Engineer: The starting design is a nanobody against cytochrome c from Campylobacterota.

Target: MIKSLGIIIAATAILSANENPKGVEGLSKETRALLADEMKHIEKGMHHIFSSIVKGEYEEISKTATDIHNSFIFAQSLTETQRAELKANLPQGFIDLDRSFHAAAAKLSEAAEFEDKAAVEENFSTMTGLCVQCHSTYAAQRFHAFSEQ

Starting nanobody: QVQLVESGGGLVQPGGSLRLSCAASGFTLSTYHMGWFRQDPGKEREFVAALSASGGYIAYADSVKGRFTISRDNAKNTLYLQMNNPKPEDTAVYYCARNRRGRSVSRVSAYIYWGQGTQVTVSS

This is the structural model for those sequences.
């Protein structure tokens, strides 16, 4: 028995497990633009963190990782309509990966403040892997290399 | 009101031990990085130890590593510095401080709120 119950029974007596059928494609143009801006911000931040790691610039790592953590789209001041749209269209797995990514960013910032070289490298690697996992699972149409392999 | 009150200082023999306490009020201690610093008269404050909010990271100044231990008791909202095998060079006023985030925990500028300090004197 599926523990997640389907909510929509309007046309039939059959309960069904309902996944978000549209994903990113089901978001309004405005909401997709917010997500795209978040992805651009994260990409710029990840480049800066890499550069800062190889230069040993721990304060820059910490500042940038904190900025990524605070840019978490679900923590932004969204309208109720936008929040409802995200919840209705994004699969729970997408939301979980996003939470894990921003949690790793917080851990990276803490590790950098304590100048823990090994933990900085480990958490940066975790963040990279979460980018790949999310893109390969939920954005293969945008990132075609994942759909062919 | 954010307050930090150090206690437990005093005279200690070389090779003995002493435990400093920092009672925090006006905030939950475990939600902030916390540090211990020390200061000789006329000199800059010197980093001693820091404990992360998560409890997962601890840093020590090289001069005290292996001898001092930072810890906390969240139920008592109190930070500790256990000073084992103190040396005459450890004589100073000891301060606890709350971190503002975003800088290395060993920097004085990473801290905004400070206690009044407690004197530790290690006999020579």
């Amino acid at each position: 028995m599926i523990k997640s119950l389907g909510i929509i029974i309007a046309a039939t007596a059959i309960l069904s497990a309902n996944e978000n059928p549209k994903g990113v494609e089901g978001l309004s143009k405005e909401t997709r633009a917010l997500l795209a801006d978040e992805m651009k911000h994260i990409e710029k931040g990840m480049h800066h963190i890499f550069s800062s790691i190889v230069k040993g610039e721990y304060e820059e790592i910490s500042k940038t990782a904190t900025d990524i953590h605070n840019s978490f789209i679900f923590a932004q001041s969204l309208t109720e309509t936008q929040r409802a749209e995200l919840k209705a269209n994004l699969p729970q797995g997408f939301i979980d990966l996003d939470r894990s990514f921003h949690a790793a960013a917080a851990k990276l910032s803490e590790a950098a403040e304590f100048e823990d070289k090994a933990a900085v490298e480990e958490n940066f690697s975790t963040m990279t892997g979460l980018c790949v996992q999310c893109h390969s699972t939920y954005a293969a149409q945008r990132f075609h290399a994942f759909s062919e392999q | 009101q954010v307050q930090l009150v150090e206690s437990g200082g005093g005279l200690v023999q070389p090779g003995g031990s002493l435990r400093l306490s920092c009672a925090a009020s006006g905030f939950t201690l475990s939600t902030y990085h916390m540090g211990w610093f020390r200061q000789d008269p006329g000199k800059e404050r010197e980093f001693v130890a820091a404990l992360s909010a998560s409890g997962g990271y601890i840093a020590y100044a090289d001069s005290v590593k292996g001898r001092f231990t930072i810890s906390r008791d969240n139920a008592k909202n109190t930070l500790y510095l256990q000073m084992n095998n103190p040396k005459p060079e450890d004589t100073a006023v000891y301060y606890c401080a709350r971190n503002r985030r975003g800088r290395s925990v060993s920097r004085v500028s990473a801290y905004i709120y400070w206690g009044q300090g407690t004197q530790v004197t290690v006999s020579s």

How does it sit?

Analyst: Every structure and binding outcome here is a prediction, with nothing measured. Numbering runs sequentially along each chain. The nanobody covers an acidic, mostly helical patch. Its His33, Ala50, Ser52, Tyr57, Ala59 and Val105 surround target Phe114. Binder Ser52 and Ser54 hydrogen-bond to target Glu110, while in CDR3, Arg101 and Arg107 form salt bridges with target Glu113 and Glu59, respectively.

Engineer: Taking that as the reference, what about a binder mutant with leucine in place of Ile58 and glutamate in place of Arg101?

Analyst: It is predicted to bind more weakly. It has no reliable placement, so its contacts are unknown. Putting an acid where arginine pairs with target Glu113 plausibly causes repulsion.

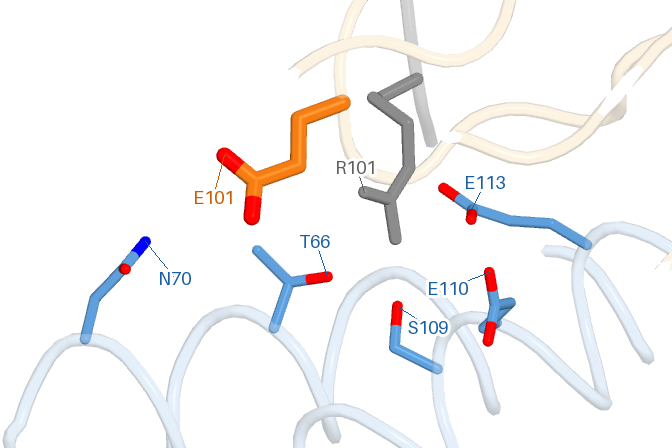
Glutamate in place of Arg101 near target Ser109, Glu110 and Glu113, with the old side chain gray, the new orange and the target blue. These views use one predicted model apiece and draw its polar contacts as dashes; the text follows the consensus of the predictions, so the two can differ.

Engineer: And glutamate in place of Gly56, with phenylalanine in place of Ser106?

Analyst: The modelled interface improves, making this the reference. Neither original residue has a lasting contact. Now the ring rests against target Phe114 and Glu115, and the glutamate grazes target Lys107. The added packing may help, though the edits aren't separated.

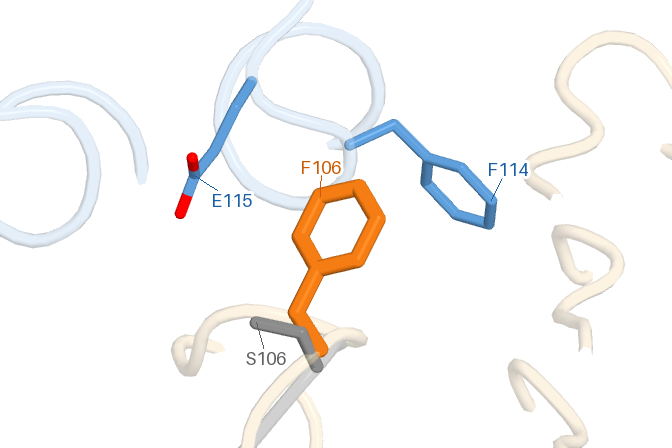
Phenylalanine in place of Ser106, beside target Phe114 and Glu115.

Engineer: What about aspartate in place of His33 and arginine in place of Phe106?

Analyst: Predicted binding is far weaker. Histidine's hydrogen bond to target Glu113 gives way to a negative charge near both Glu110 and Glu113, probably a repulsive arrangement. Position 106 loses its packing, and binder Arg101 loses its salt bridge.

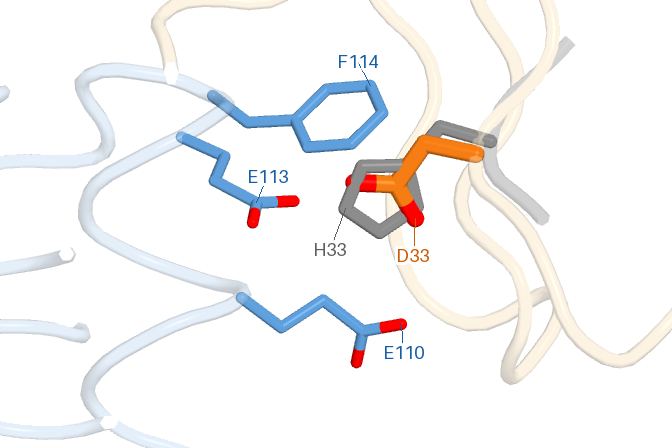
Aspartate in place of His33, with target Glu110, Glu113 and Phe114.

Engineer: Glutamate in place of Ala59, and arginine in place of Ser104?

Analyst: This mutant is expected to be a weaker binder. Arginine trades serine's hydrogen bond to target Glu115 for a salt bridge, but binder Phe106 stops packing there. The new glutamate still touches target Phe114, and a charge may suit that nonpolar ring less than alanine does.

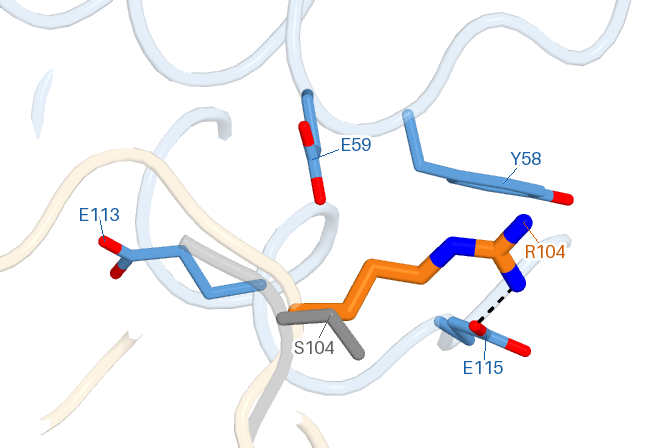
Arginine in place of Ser104, with target Tyr58, Glu59 and Glu115.

Engineer: How about histidine in place of Asn99 and leucine in place of Arg103?

Analyst: The pair is predicted to strengthen binding and joins the reference. Leucine packs against target Glu59, which arginine only skims, and histidine brushes target Glu113, where asparagine has no lasting contact. Binder Arg101 also gains a hydrogen bond to target Ser109. Leucine may suit the nonpolar stem of the glutamate.

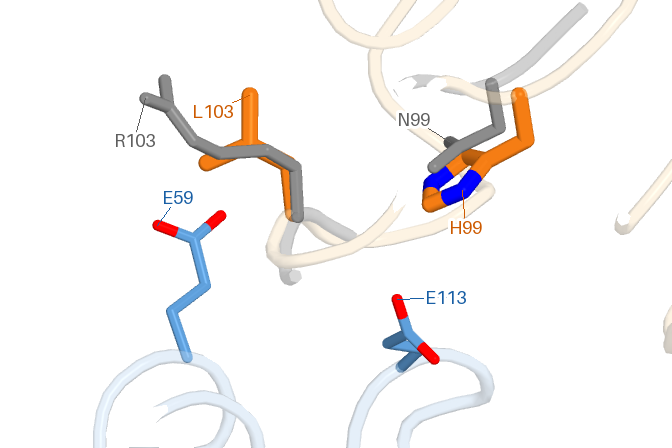
Histidine in place of Asn99 and leucine in place of Arg103, near target Glu59 and Glu113.

Engineer: At those positions, what about phenylalanine in place of His99 and alanine in place of Leu103?

Analyst: The modelled interface deteriorates. Phenylalanine packs on target Glu113, while binder Arg101 stops doing so. Alanine makes a backbone hydrogen bond to target Ser62 but gives up leucine's packing on Glu59, perhaps being too short.

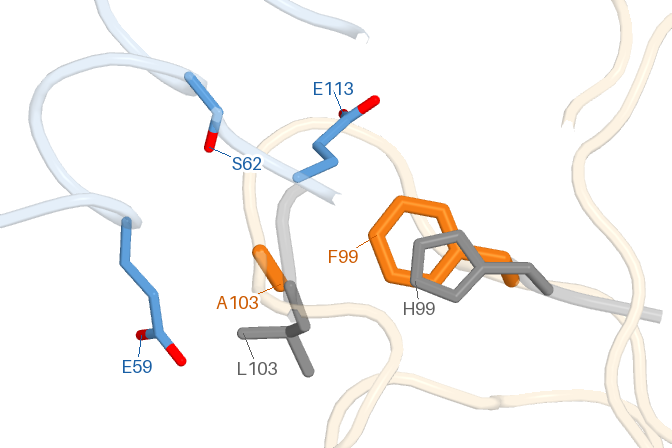
Phenylalanine in place of His99 and alanine in place of Leu103, with target Glu59, Ser62 and Glu113.

Engineer: Leucine in place of Tyr57, with tyrosine in place of Phe106?

Analyst: Predicted binding is about the same, so the reference stands. Leucine keeps the packing on target Glu110, Ala111 and Phe114 but loses Ala119 and the hydrogen bond to Asn123, which may be dispensable. Either ring at binder position 106 rests on target Glu115.

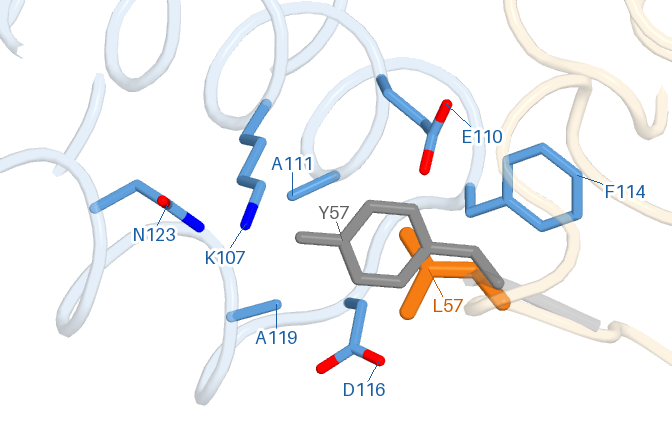
Leucine in place of Tyr57, with target Ala111, Phe114, Ala119 and Asn123.

Engineer: Lysine in place of Arg101, and arginine in place of Phe106?

Analyst: This mutant is predicted to bind more weakly. Lysine keeps the bonds to target Ser109 and Glu113 but lacks arginine's packing on Glu113. The new arginine hardly reaches target Glu115, where the ring packs. Attractive charge alone seems insufficient.

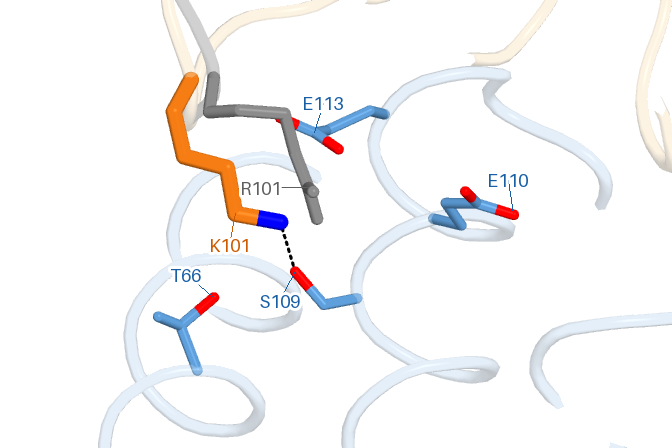
Lysine in place of Arg101, near target Ser109 and Glu113.

Engineer: What about phenylalanine in place of Tyr57 and asparagine in place of Gly102?

Analyst: It is expected to be a stronger binder, and both edits carry forward. Phenylalanine drops the hydrogen bond to target Asn123 but extends its packing to Lys107 and Asp116. Asparagine keeps glycine's backbone bond to target Glu113, while its side chain hydrogen-bonds to Ser62 and Thr66 and lies against Lys63. Either could contribute.

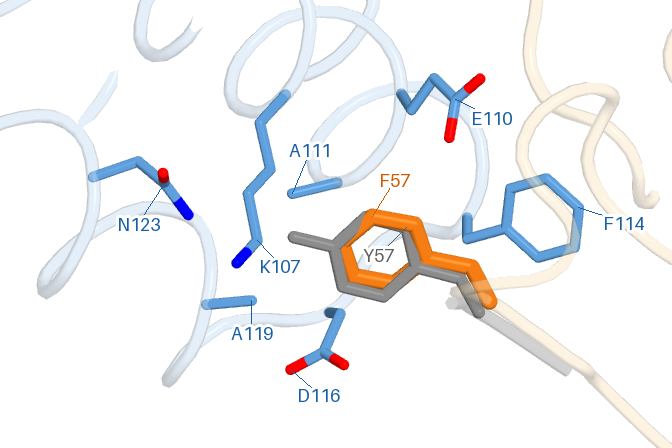
Phenylalanine in place of Tyr57, with target Lys107, Phe114, Asp116 and Asn123.

Engineer: Threonine in place of both His33 and Ile58?

Analyst: Predicted binding hardly changes, and neither edit is kept. Thr33 retains target Phe114 but loses histidine's contacts with Glu110 and Glu113, while position 58 still just grazes Phe114. New hydrogen bonds from binder Ala53 to target Glu110 and binder Asn102 to target Ser109 may compensate.

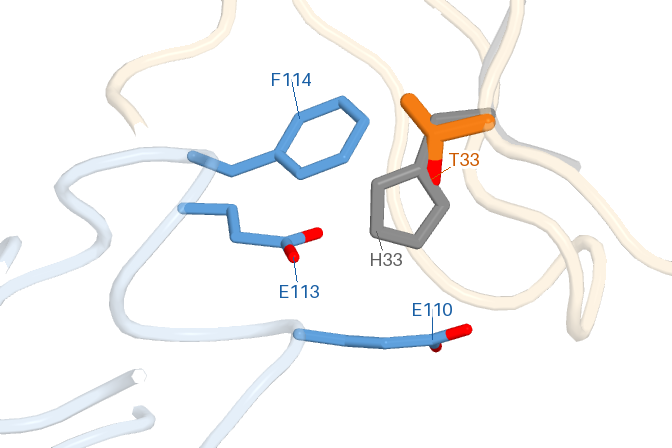
Threonine in place of His33, with target Glu110, Glu113 and Phe114.

Engineer: And threonine in place of Ile58, with alanine in place of Ile112?

Analyst: The modelled interface is much the same, so the reference stays. Binder position 58 only brushes target Phe114 either way, and position 112 has no persistent contact. Both seem peripheral.

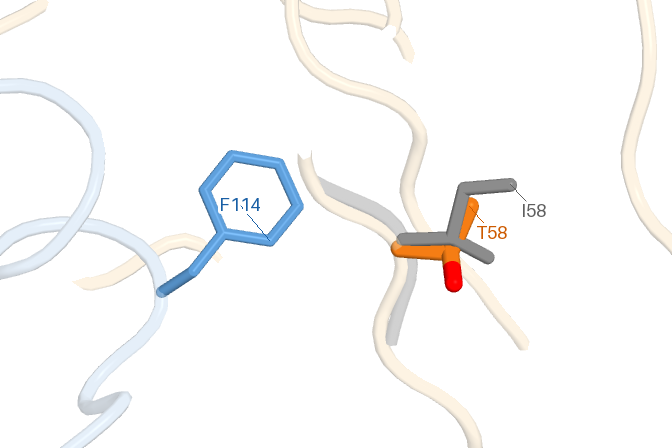
Threonine in place of Ile58, beside target Phe114.

Engineer: Methionine in place of Ser52, and threonine in place of Arg101?

Analyst: These edits are predicted to weaken binding. Methionine packs against target Glu110 without serine's hydrogen bond, and binder Ser54 loses its bonds there too. Short, neutral threonine gives up the salt bridge to target Glu113 and the bond to Ser109. Both losses could matter.

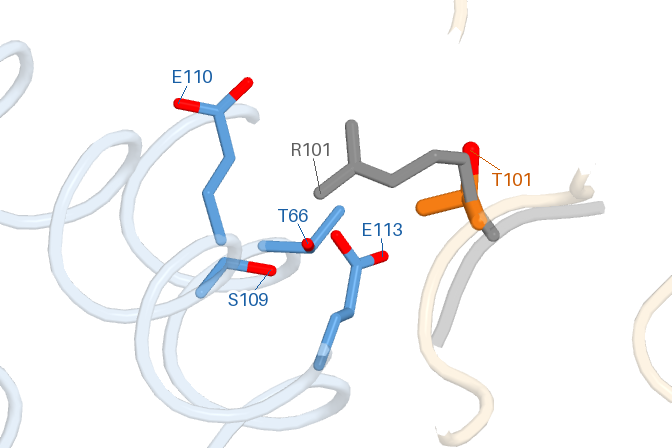
Threonine in place of Arg101, with target Thr66, Ser109 and Glu113.

Engineer: Histidine in place of both Arg101 and Ser104?

Analyst: Predicted binding is weaker. His104 preserves serine's hydrogen bonds to target Glu59 and Glu115 and adds packing. His101, though, scarcely reaches target Glu113, so the lost salt bridge and Ser109 bond are the likelier cause.

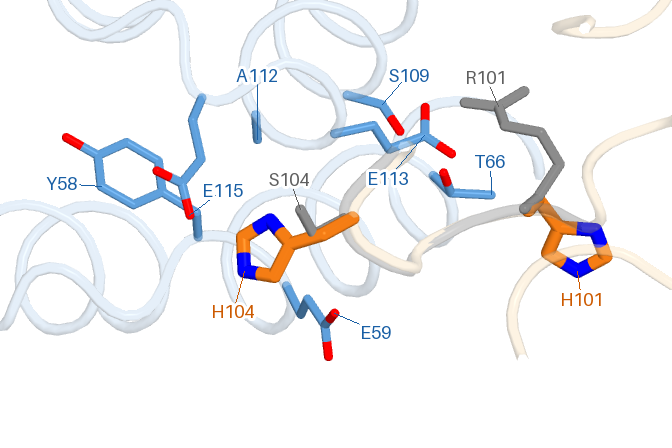
Histidine in place of Arg101 and Ser104, with target Glu59, Ser109, Glu113 and Glu115.

Engineer: What about aspartate in place of Ser52, with histidine in place of Ser104?

Analyst: The modelled interface deteriorates sharply. Histidine again keeps serine's bonds. Aspartate replaces a hydrogen bond to target Glu110 with a nearby like charge, and binder Ser54 also lets go of Glu110. Repulsion is a plausible explanation.

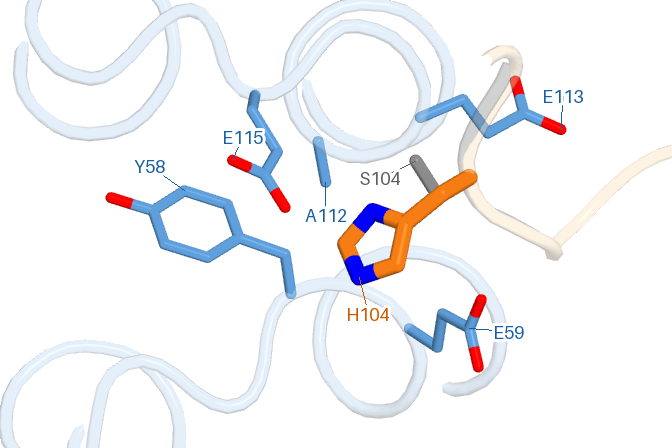
Histidine in place of Ser104, with target Tyr58, Glu59 and Glu115.

Engineer: Threonine in place of Ser52, and lysine in place of Arg100?

Analyst: This mutant is expected to be a weaker binder. Position 100 has no lasting contact either way. Despite its hydroxyl, threonine packs on target Glu110 without serine's hydrogen bond, and binder His33 loses packing on target Glu113 and Phe114. The extra methyl may crowd the site.

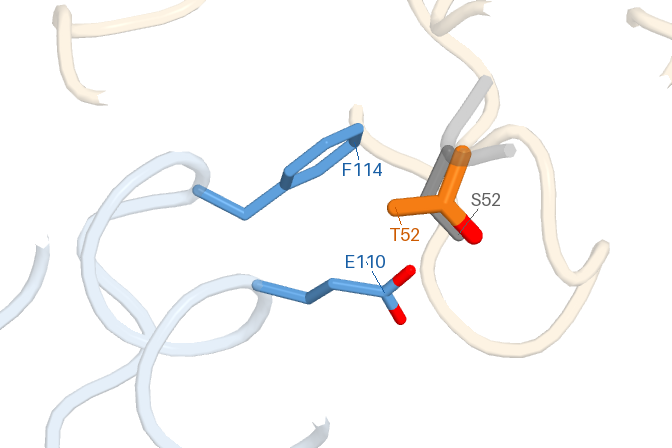
Threonine in place of Ser52, with target Glu110 and Phe114.

Engineer: Leucine in place of Ile58, with histidine in place of Leu103?

Analyst: Predicted binding is essentially unchanged, and the reference stands. Position 58 still only skims target Phe114. Histidine packs on target Glu59 as leucine does, suggesting that fit matters more than hydrophobicity there.

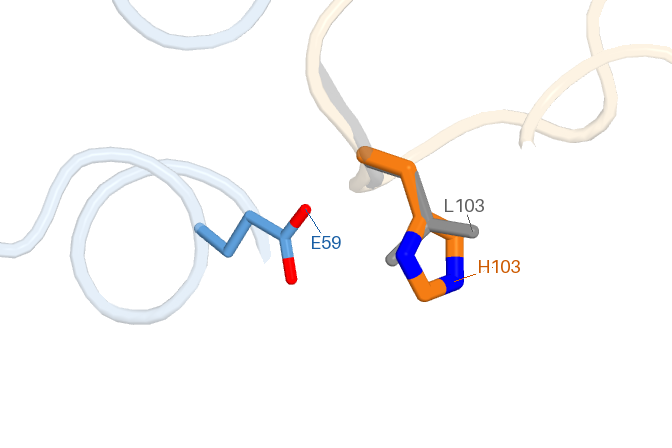
Histidine in place of Leu103, beside target Glu59.

Engineer: Which design is best overall?

Analyst: The current reference, carrying Glu56, Phe57, His99, Asn102, Leu103 and Phe106. It is predicted to bind far more tightly than the start, with a confidently modelled interface in which its Glu56 forms a salt bridge with target Lys107.

Final nanobody: QVQLVESGGGLVQPGGSLRLSCAASGFTLSTYHMGWFRQDPGKEREFVAALSASGEFIAYADSVKGRFTISRDNAKNTLYLQMNNPKPEDTAVYYCARHRRNLSVFRVSAYIYWGQGTQVTVSS

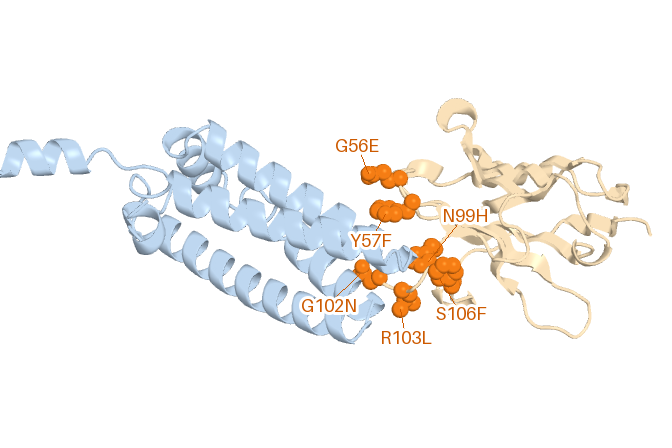
The final complex, with the target pale blue, the binder pale orange and side chains that differ from the start as orange spheres.

Engineer: What does this target want from a binder?

Analyst: The predictions favor packing around target Phe114, with well-placed partners for the surrounding glutamates. On the binder, that means phenylalanine at 57, small residues at 50 and 59, and Val105, whose backbone also bonds to target Glu113. Keep binder Ser52 and Ser54 for target Glu110, Arg101 for Glu113, and Ser104 and Arg107 for Glu115 and Glu59. Also favored are asparagine at 102, reaching target Ser62 and Thr66, leucine or histidine at 103, and an aromatic ring at 106. Binder positions 58 and 112 look tolerant.

Avoid acids at binder positions 33, 52 and 101, which face target glutamates; binder Glu56 differs in having a lysine partner. Avoid enlarging Ser52 or replacing Arg101, and don't assume extra arginines help on an acidic surface, since predicted binding is weaker in the mutants carrying one at 104 or 106. Because the edits come in pairs, each single-position preference remains an inference.